# A nanobody against anti-adapter protein IraM

The starting design was a 122-residue nanobody (VHH) that sat against a helix of anti-adapter protein IraM, with its CDR3 loop reaching onto the neighbouring strands. Every structure and binding verdict here came from computation, not measurement. Residues are numbered sequentially along each chain, not by an antibody scheme.

Target sequence: MKWIVIDTVIQPTCGISFSAIWGNMKMIIWYQSTIFLPPGSIFTPVKSGIILKDKEYPITIYHIAPFNKDLWSLLKSSQECPPGESKITNKCLHNSCIIKICPYGLK

Starting design: QVQLQESGGGLVQPGGSLRLSCAASGFTSGDTQLSWVRQAPGEGREWVSSIKYDTGRKYYADSVKGRFTIARDNVKNTLYLLMDSLKSDDTAVYYCAKLDLNLPPPTYRIYWGQGTQVTVSS

Structure prediction before any mutation:
Amino acid sequence: MKWIVIDTVIQPTCGISFSAIWGNMKMIIWYQSTIFLPPGSIFTPVKSGIILKDKEYPITIYHIAPFNKDLWSLLKSSQECPPGESKITNKCLHNSCIIKICPYGLK
Amino acid sequence: QVQLQESGGGLVQPGGSLRLSCAASGFTSGDTQLSWVRQAPGEGREWVSSIKYDTGRKYYADSVKGRFTIARDNVKNTLYLLMDSLKSDDTAVYYCAKLDLNLPPPTYRIYWGQGTQVTVSS
Repeated sequence: MKWIVIDTVIQPTCGISFSAIWGNMKMIIWYQSTIFLPPGSIFTPVKSGIILKDKEYPITIYHIAPFNKDLWSLLKSSQECPPGESKITNKCLHNSCIIKICPYGLK
Repeated sequence: QVQLQESGGGLVQPGGSLRLSCAASGFTSGDTQLSWVRQAPGEGREWVSSIKYDTGRKYYADSVKGRFTIARDNVKNTLYLLMDSLKSDDTAVYYCAKLDLNLPPPTYRIYWGQGTQVTVSS
């Protein structure tokens, strides 16, 4: 069973990520992960996390729900990563982030 | 508890301006953001603009950038949308929305107002 990432939103201050997923149906998953799951990622859920590109990564899935367009639109609208165009600095504004490698190349 | 009431809609000529207001009452510890969302006749909902509670950062849909301004008055607990250079495509019912995220445990609630009609005459 393979799930395909449509889109991902990071909330760095709380260490939670949200991904829109194609699995058996379109879903939103709430999870904690030290890796970023970019759009187009294909993974298999397993007991201890996920298998991505033939490697096992631990993640903690807190919630899985049917896709809700209003929720996703609001989550996407307020994402803090990457910085908006009105921010001219390329510096990350968060004191800590659980993502080990910043997908946006910031501090 | 949380109640949202929009006002300020109306009929305006193309190129005109309007200011929408959303009076918010009630507070929750999960307050995350306030948003404007619009729905044109026969269309789905379209996100317009948001402002984050914690940072005050403002976000705009590409279709309204440079024309619309979101603002918040914390003393009056009022959200505003200043709309300039209005076009017929801006004709819609405009809703105020409040997103609360509580972590942990992971829960969310979206609160909606009743909407206010904006009509830009052609």

Along the helix, binder Leu99 and Ile110 covered target Leu71 and Leu74, binder Gln33 and Ser50 hydrogen-bonded to target Ser77, and framework Arg45 formed a salt bridge with target Asp70. On the strands, binder Leu103, Pro106 and Tyr108 met a patch formed by target Ile16, Trp30 and Tyr62.

## Round 1: Y59F and P106L

Binder Tyr59, in CDR2, lay against target Ser77 and Ser78, and Pro106, in CDR3, against target Trp30 and Tyr62. The double substitution was a better predicted binder and became the incumbent, the design to beat.

Phe59 kept only target Ser78, while Leu106 added packing and a backbone hydrogen bond to target His63. Binder Lys52 also gained a hydrogen bond to target Gln11. These additions may explain the gain, though neither substitution was tested alone.

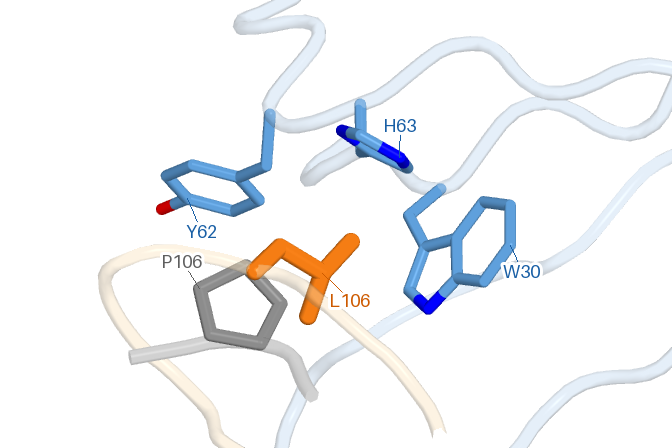
P106L beside target Trp30, Tyr62 and His63, with the old side chain gray, the new one orange and target residues blue. Here and below, any dashes link polar atoms that lie close in one sampled model; the description keeps to bonds found in a majority of the models.

## Round 2: S29L, Q33Y, F59R and L106P

In CDR1, Ser29 had no steady partner and Gln33 hydrogen-bonded to target Leu74 and Ser78. Binder Phe59 touched target Ser78, and Leu106 touched target Trp30, Tyr62 and His63. This variant outperformed the incumbent in silico and replaced it.

Tyr33 packed against target Ser78 and bonded to its backbone, and Arg59 did likewise with target Gln79. Leu29 stayed free, while the restored Pro106 kept the packing but lost the hydrogen bond. Arginine's long, hydrogen-donating side chain suits exposed backbone carbonyls and may have contributed.

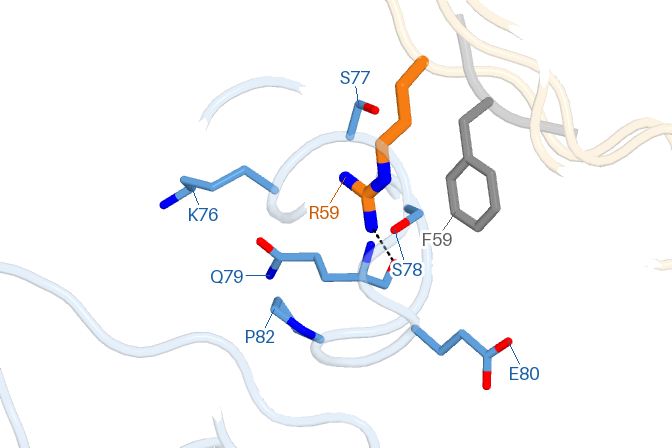
F59R beside target Ser77, Ser78, Gln79 and Glu80.

## Round 3: Y33N and I110L

Binder Tyr33 held target Ser78, while Ile110, in CDR3, covered target Asp70, Leu71 and Leu74. The pair was predicted to bind worse and was dropped.

Both new side chains merely grazed the target, and binder Arg45 and Lys52 lost contacts too, suggesting a looser fit along the helix.

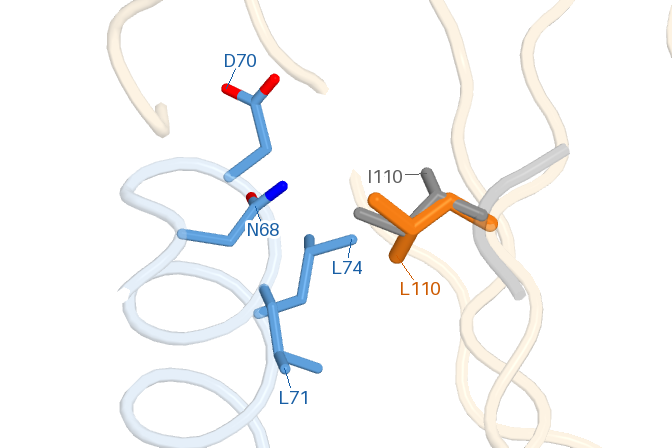
I110L beside target Asn68, Asp70, Leu71 and Leu74.

## Round 4: S50Y and R59S

In CDR2, Ser50 hydrogen-bonded to target Ser77, and Arg59 engaged target Ser77 and Gln79. Replacing both was predicted to be severely damaging, so the incumbent stayed.

No reliable pose emerged. Tyrosine may have crowded a site suited to serine, while serine at 59 probably could not reach the target backbone.

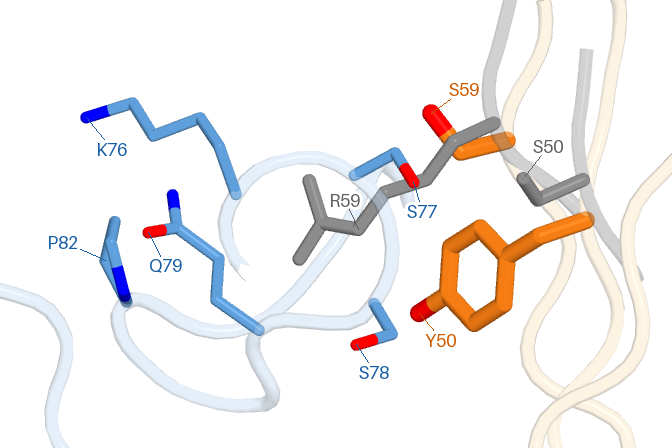
S50Y and R59S beside target Lys76, Ser77, Ser78 and Gln79.

## Round 5: S35T, R59S, N102F and T107L

Binder Ser35, in CDR1, brushed target Leu74 and Ser77, while Asn102 and Thr107, in CDR3, brushed target Trp30. Arg59 bonded to target Gln79. The variant was a far poorer predicted binder and was discarded.

It could not be placed with confidence. R59S, shared with round 4, was a plausible cause but was not isolated.

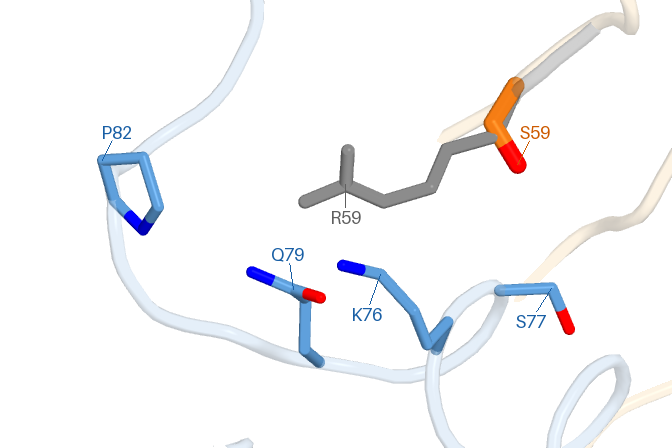
R59S near target Lys76, Ser77, Gln79 and Pro82, with the variant laid onto the earlier design's pose.

## Round 6: R59K and L99I

Binder Arg59 reached the backbone of target Gln79, and Leu99, in CDR3, nestled among target Leu71, Leu74 and Leu75. These conservative substitutions underperformed in silico and were not kept.

Lys59 still bonded to the target backbone, at Lys76 and Gln79, but Ile99 lost target Leu71. Branching closer to the main chain may suit this leucine cluster less well.

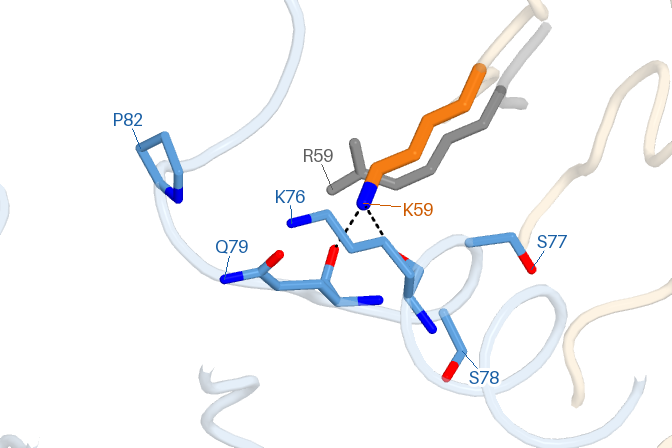
R59K beside target Lys76, Ser77, Ser78 and Gln79.

## Round 7: S35T, S50I, P106S and Y108F

Binder Ser35 skimmed the helix, and Ser50 bonded to target Ser77. Pro106 rested on target Trp30, Tyr62 and His63, and Tyr108 on target Trp30 and Leu71. By the model, the variant was much less likely to bind, and the incumbent stood.

There was no trustworthy pose to inspect. Losing the hydroxyl at 50 or the proline's rigidity could have mattered.

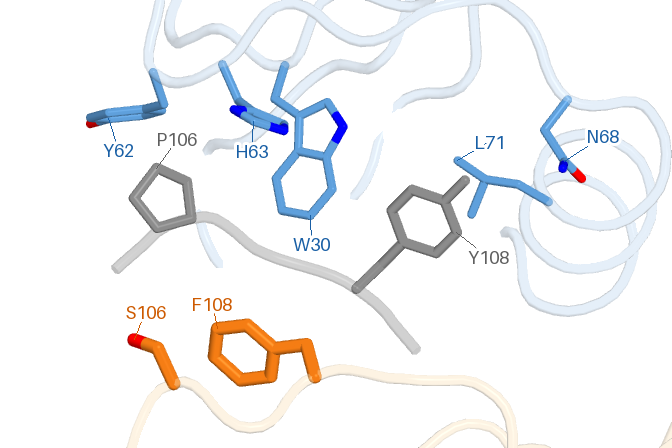
Y108F and P106S near target Trp30, Tyr62, His63 and Leu71, with the variant laid onto the earlier design's pose.

## Round 8: L103F and P104T

In CDR3, Leu103 touched target Ile16, Trp30 and Tyr62, while Pro104 made no lasting contact. The variant was predicted to bind better and became the incumbent.

Phe103 kept target Ile16 and Trp30 and exchanged Tyr62 for Phe18, a hydrophobic setting that plausibly suits a ring. Thr104 found no partner, though removing proline could have helped the loop settle.

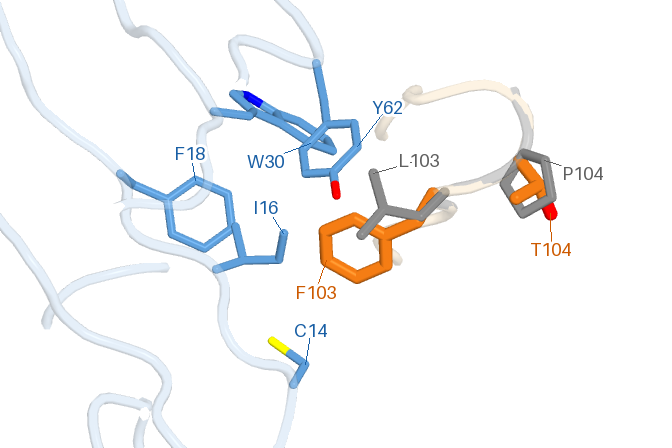
L103F and P104T beside target Ile16, Phe18, Trp30 and Tyr62.

## Round 9: F103I and T107S

Binder Phe103 lay on target Ile16, Phe18 and Trp30, and Thr107 grazed that tryptophan. The substitutions were predicted to be tolerated, with no clear gain, so the incumbent remained.

Ile103 lost target Phe18, Ser107 kept its light touch, and binder Arg59 gained a bond to the backbone of target Pro82. An aromatic ring at 103 therefore appeared dispensable.

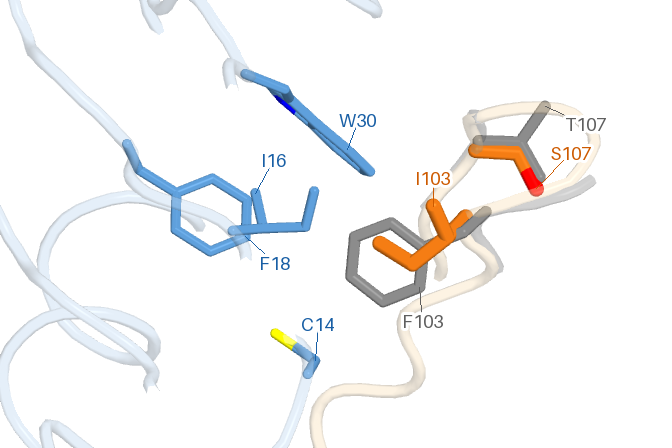
F103I and T107S beside target Cys14, Ile16, Phe18 and Trp30.

## Round 10: R59Y and L101P

In the incumbent, Arg59 bonded to the backbone of target Ser77 and Gln79, and Leu101, in CDR3, touched target Trp30 and Leu75. The variant underperformed heavily in silico and was rejected.

Its placement was uncertain. Tyr59 had allowed a pose in the starting design, so proline may have compounded the loss of arginine by distorting CDR3.

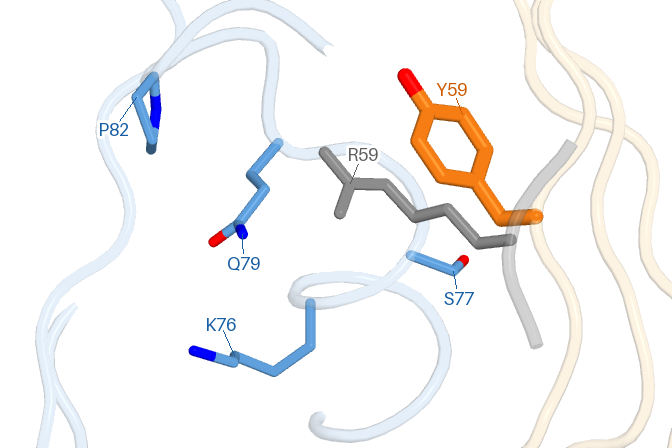
R59Y beside target Lys76, Ser77, Gln79 and Pro82.

## Round 11: S35N, R57Q, L101I and I110M

Binder Arg57, in CDR2, bonded to the backbone of target Gln79 and Pro82 and leaned on target Glu80. Ser35 skimmed the helix, Ile110 packed against it, and Leu101 touched target Trp30 and Leu75. The combination was predicted to bind far worse and was dropped.

Asn35 gained a bond to target Ser77, Ile101 traded target Trp30 for Phe18, and Met110 kept the same partners. Gln57, however, only brushed the target loop, and binder Arg45 lost contacts. Those losses may have outweighed the gains.

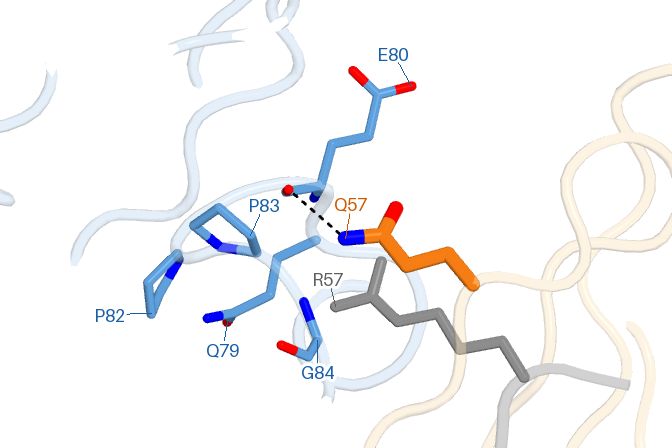
R57Q beside target Gln79, Glu80, Pro82, Pro83 and Gly84.

## Round 12: Y33V and L99F

Binder Tyr33 bonded to target Ser78, and Leu99 sat among target Leu71, Leu74 and Leu75. The result was a much poorer predicted binder, leaving the incumbent in place.

Val33 kept the packing without the hydrogen bond, and Phe99 touched the same leucines. The ring may have been too bulky there, but the contacts do not readily explain so large a drop.

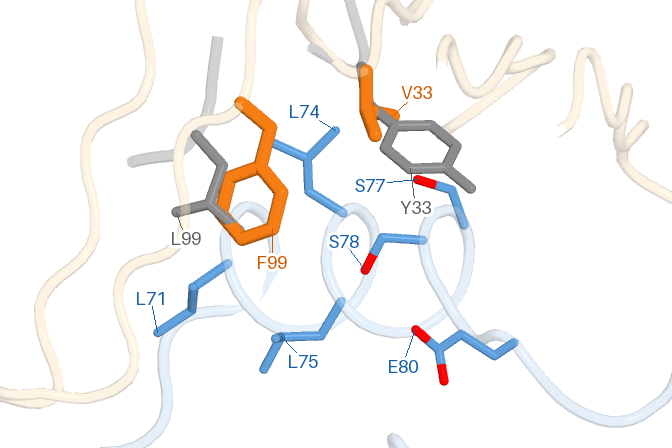
L99F and Y33V beside target Leu71, Leu74, Leu75 and Ser78.

## Round 13: Y33T and Y108H

Binder Tyr33 held target Ser78, while Tyr108 spanned target Trp30 and Leu71. By the model, this variant was about as likely to bind as the incumbent, which was retained.

Thr33 packed against target Ser78 without the hydrogen bond, and His108 kept only target Leu71. Neither tyrosine seemed essential. Since threonine resembles valine in shape, this cast suspicion on L99F in round 12.

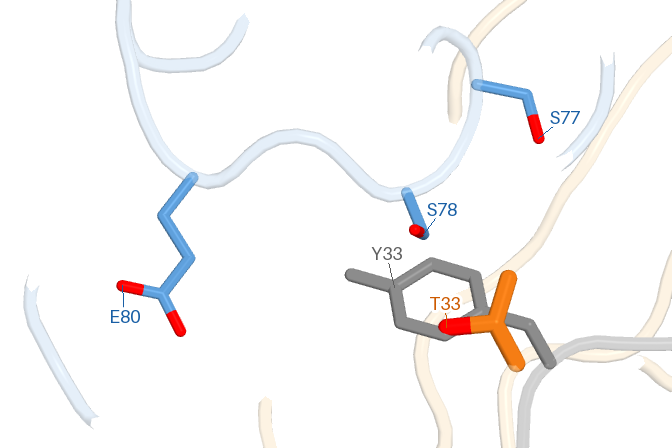
Y33T beside target Ser77, Ser78 and Glu80.

## Round 14: R59W, F103V, T107L and Y108M

Binder Arg59 bonded to target Ser77 and Gln79, while Phe103, Tyr108 and, faintly, Thr107 all touched target Trp30. The set was predicted to be highly damaging and was discarded.

No dependable pose was found. Losing arginine's bonds while reshaping the CDR3 packing may have weakened both regions at once.

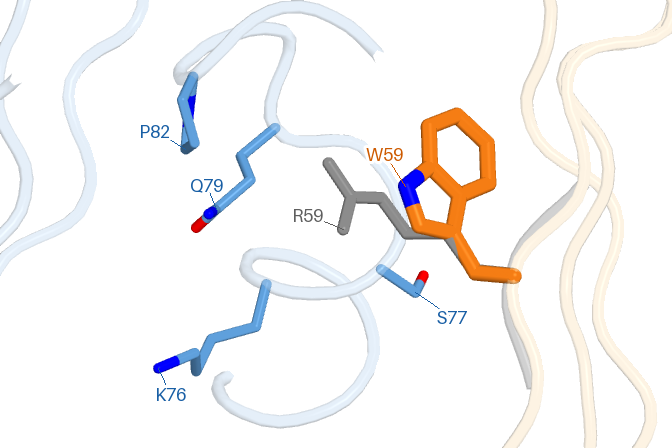
R59W near target Lys76, Ser77, Gln79 and Pro82, with the variant laid onto the earlier design's pose.

## Round 15: R59Y and Y108F

Binder Arg59 gripped the target backbone at the helix end, and Tyr108 lay on target Trp30 and Leu71. This pair was predicted to bind much worse, so the incumbent stayed.

The pose was again unresolved. The recurring loss of Arg59 was a likely cause, although removing the hydroxyl at 108 could not be ruled out.

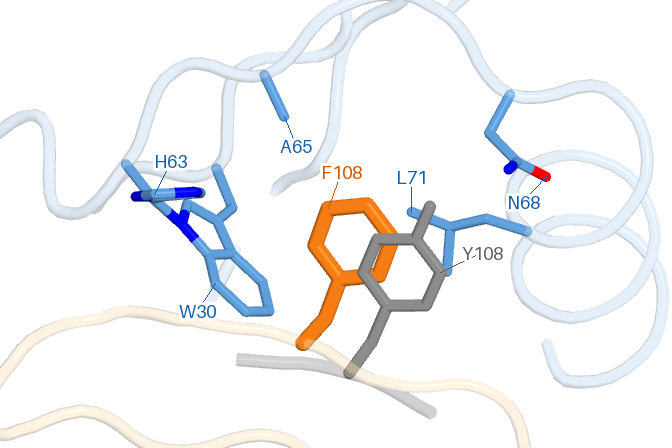
Y108F beside target Trp30, His63, Ala65, Asn68 and Leu71.

## Round 16: Y33L and S35I

Binder Tyr33 bonded to target Ser78, and Ser35 lightly touched target Leu74 and Ser77. The variant was a poorer predicted binder and was not carried forward.

The nanobody adopted a different pose, with Leu33 on target Trp30 and Tyr62 and Ile35 on target Cys14. A greasier CDR1 may have preferred the hydrophobic patch to the helix's serines.

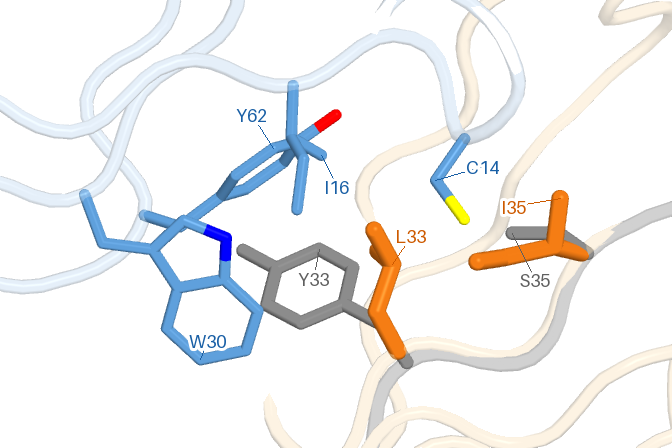
Y33L and S35I near target Cys14, Ile16, Trp30 and Tyr62, with the old binder laid onto the new pose.

## Round 17: Y33H, L101I, Y108F and I110L

Binder Tyr33 and Ile110 lay along the helix, while Leu101 and Tyr108 bridged it to target Trp30. In silico, the variant greatly underperformed the incumbent and was set aside.

His33 bonded to target Ser77, Ile101 added target Phe18, and Phe108 spread onto target Phe18, Ile28 and their neighbours. Meanwhile, Leu110 kept only target Leu74, binder Phe103 lost target Ile16 and Phe18, and binder Asp54 approached the like-charged target Glu80. The new packing apparently came at the expense of more useful contacts.

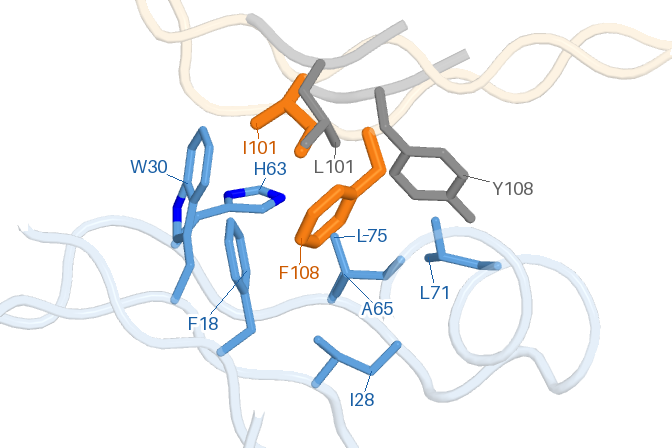
Y108F and L101I beside target Phe18, Ile28, Trp30, Leu71 and Leu75.

## Round 18: S35T, R59S, L101F and T107R

Binder Arg59 bonded to target Ser77 and Gln79, and Leu101 touched target Trp30 and Leu75. Binder Ser35 and Thr107 made only glancing contacts. The model rated the variant far less likely to bind, and it was dropped.

Like the earlier variants carrying Ser59, it had no convincing pose, though added bulk in CDR3 may also have hurt.

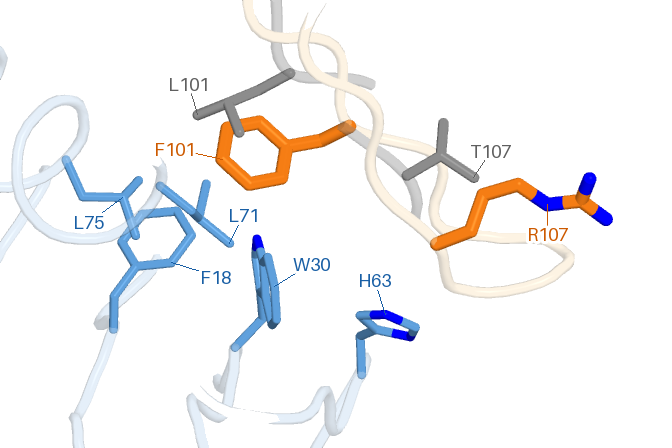
L101F and T107R beside target Phe18, Trp30, His63, Leu71 and Leu75.

## Round 19: N102D and Y108R

Binder Asn102 grazed target Trp30, and Tyr108 rested on target Trp30 and Leu71. The substitutions were predicted to be strongly damaging and were not kept.

Asp102 had no stable contact, Arg108 kept tyrosine's partners, and binder Pro106 lost target Trp30. New charges beside a hydrophobic surface probably carried a cost in shedding water.

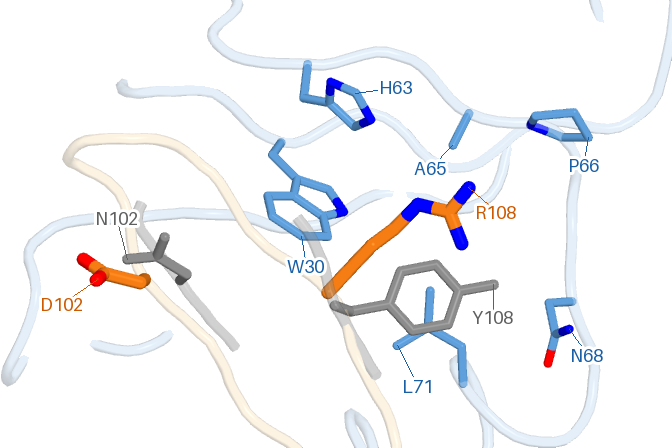
Y108R and N102D beside target Trp30, His63, Asn68 and Leu71.

## The final design: S29L, Q33Y, Y59R, L103F and P104T

The round 8 design was the best overall. It was a far better predicted binder than the start, with a moderately confident modelled interface.

Final design: QVQLQESGGGLVQPGGSLRLSCAASGFTLGDTYLSWVRQAPGEGREWVSSIKYDTGRKRYADSVKGRFTIARDNVKNTLYLLMDSLKSDDTAVYYCAKLDLNFTPPTYRIYWGQGTQVTVSS

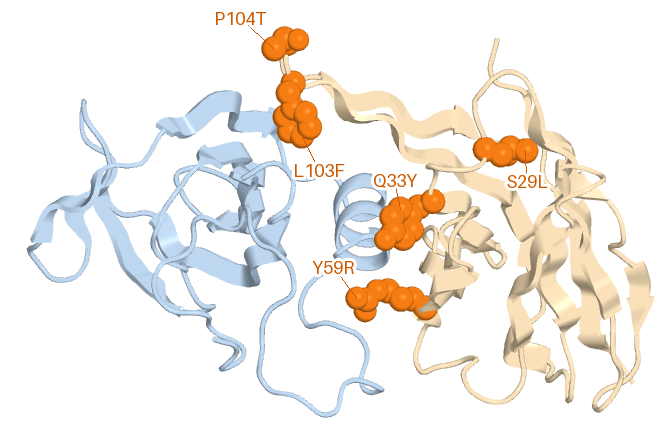
The whole final complex, with the target pale blue, the binder pale orange and side chains that differ from the start as orange spheres.

## What IraM wants from a binder

Substitutions always came in groups, so preferences at single positions are inferences. Where the target helix ends in a loop, the predictions favor arginines at binder positions 57 and 59, donating hydrogen bonds to the backbone of target Ser77, Gln79 and Pro82. Nearby, they favor a small, polar Ser50 and tyrosine or threonine at 33.

Against the helix's leucines, the predictions favor aliphatic binder Leu99, Leu101 and Ile110, flanked by framework Trp47, Trp112 and Arg45, the last paired with target Asp70. Around target Trp30, they favor phenylalanine or isoleucine at binder position 103, Pro106, and tyrosine or histidine at 108.

They argue against replacing either CDR2 arginine, enlarging binder Ser35 or Ser50, reshaping the aliphatic side chains on the helix, or placing charges beside target Trp30.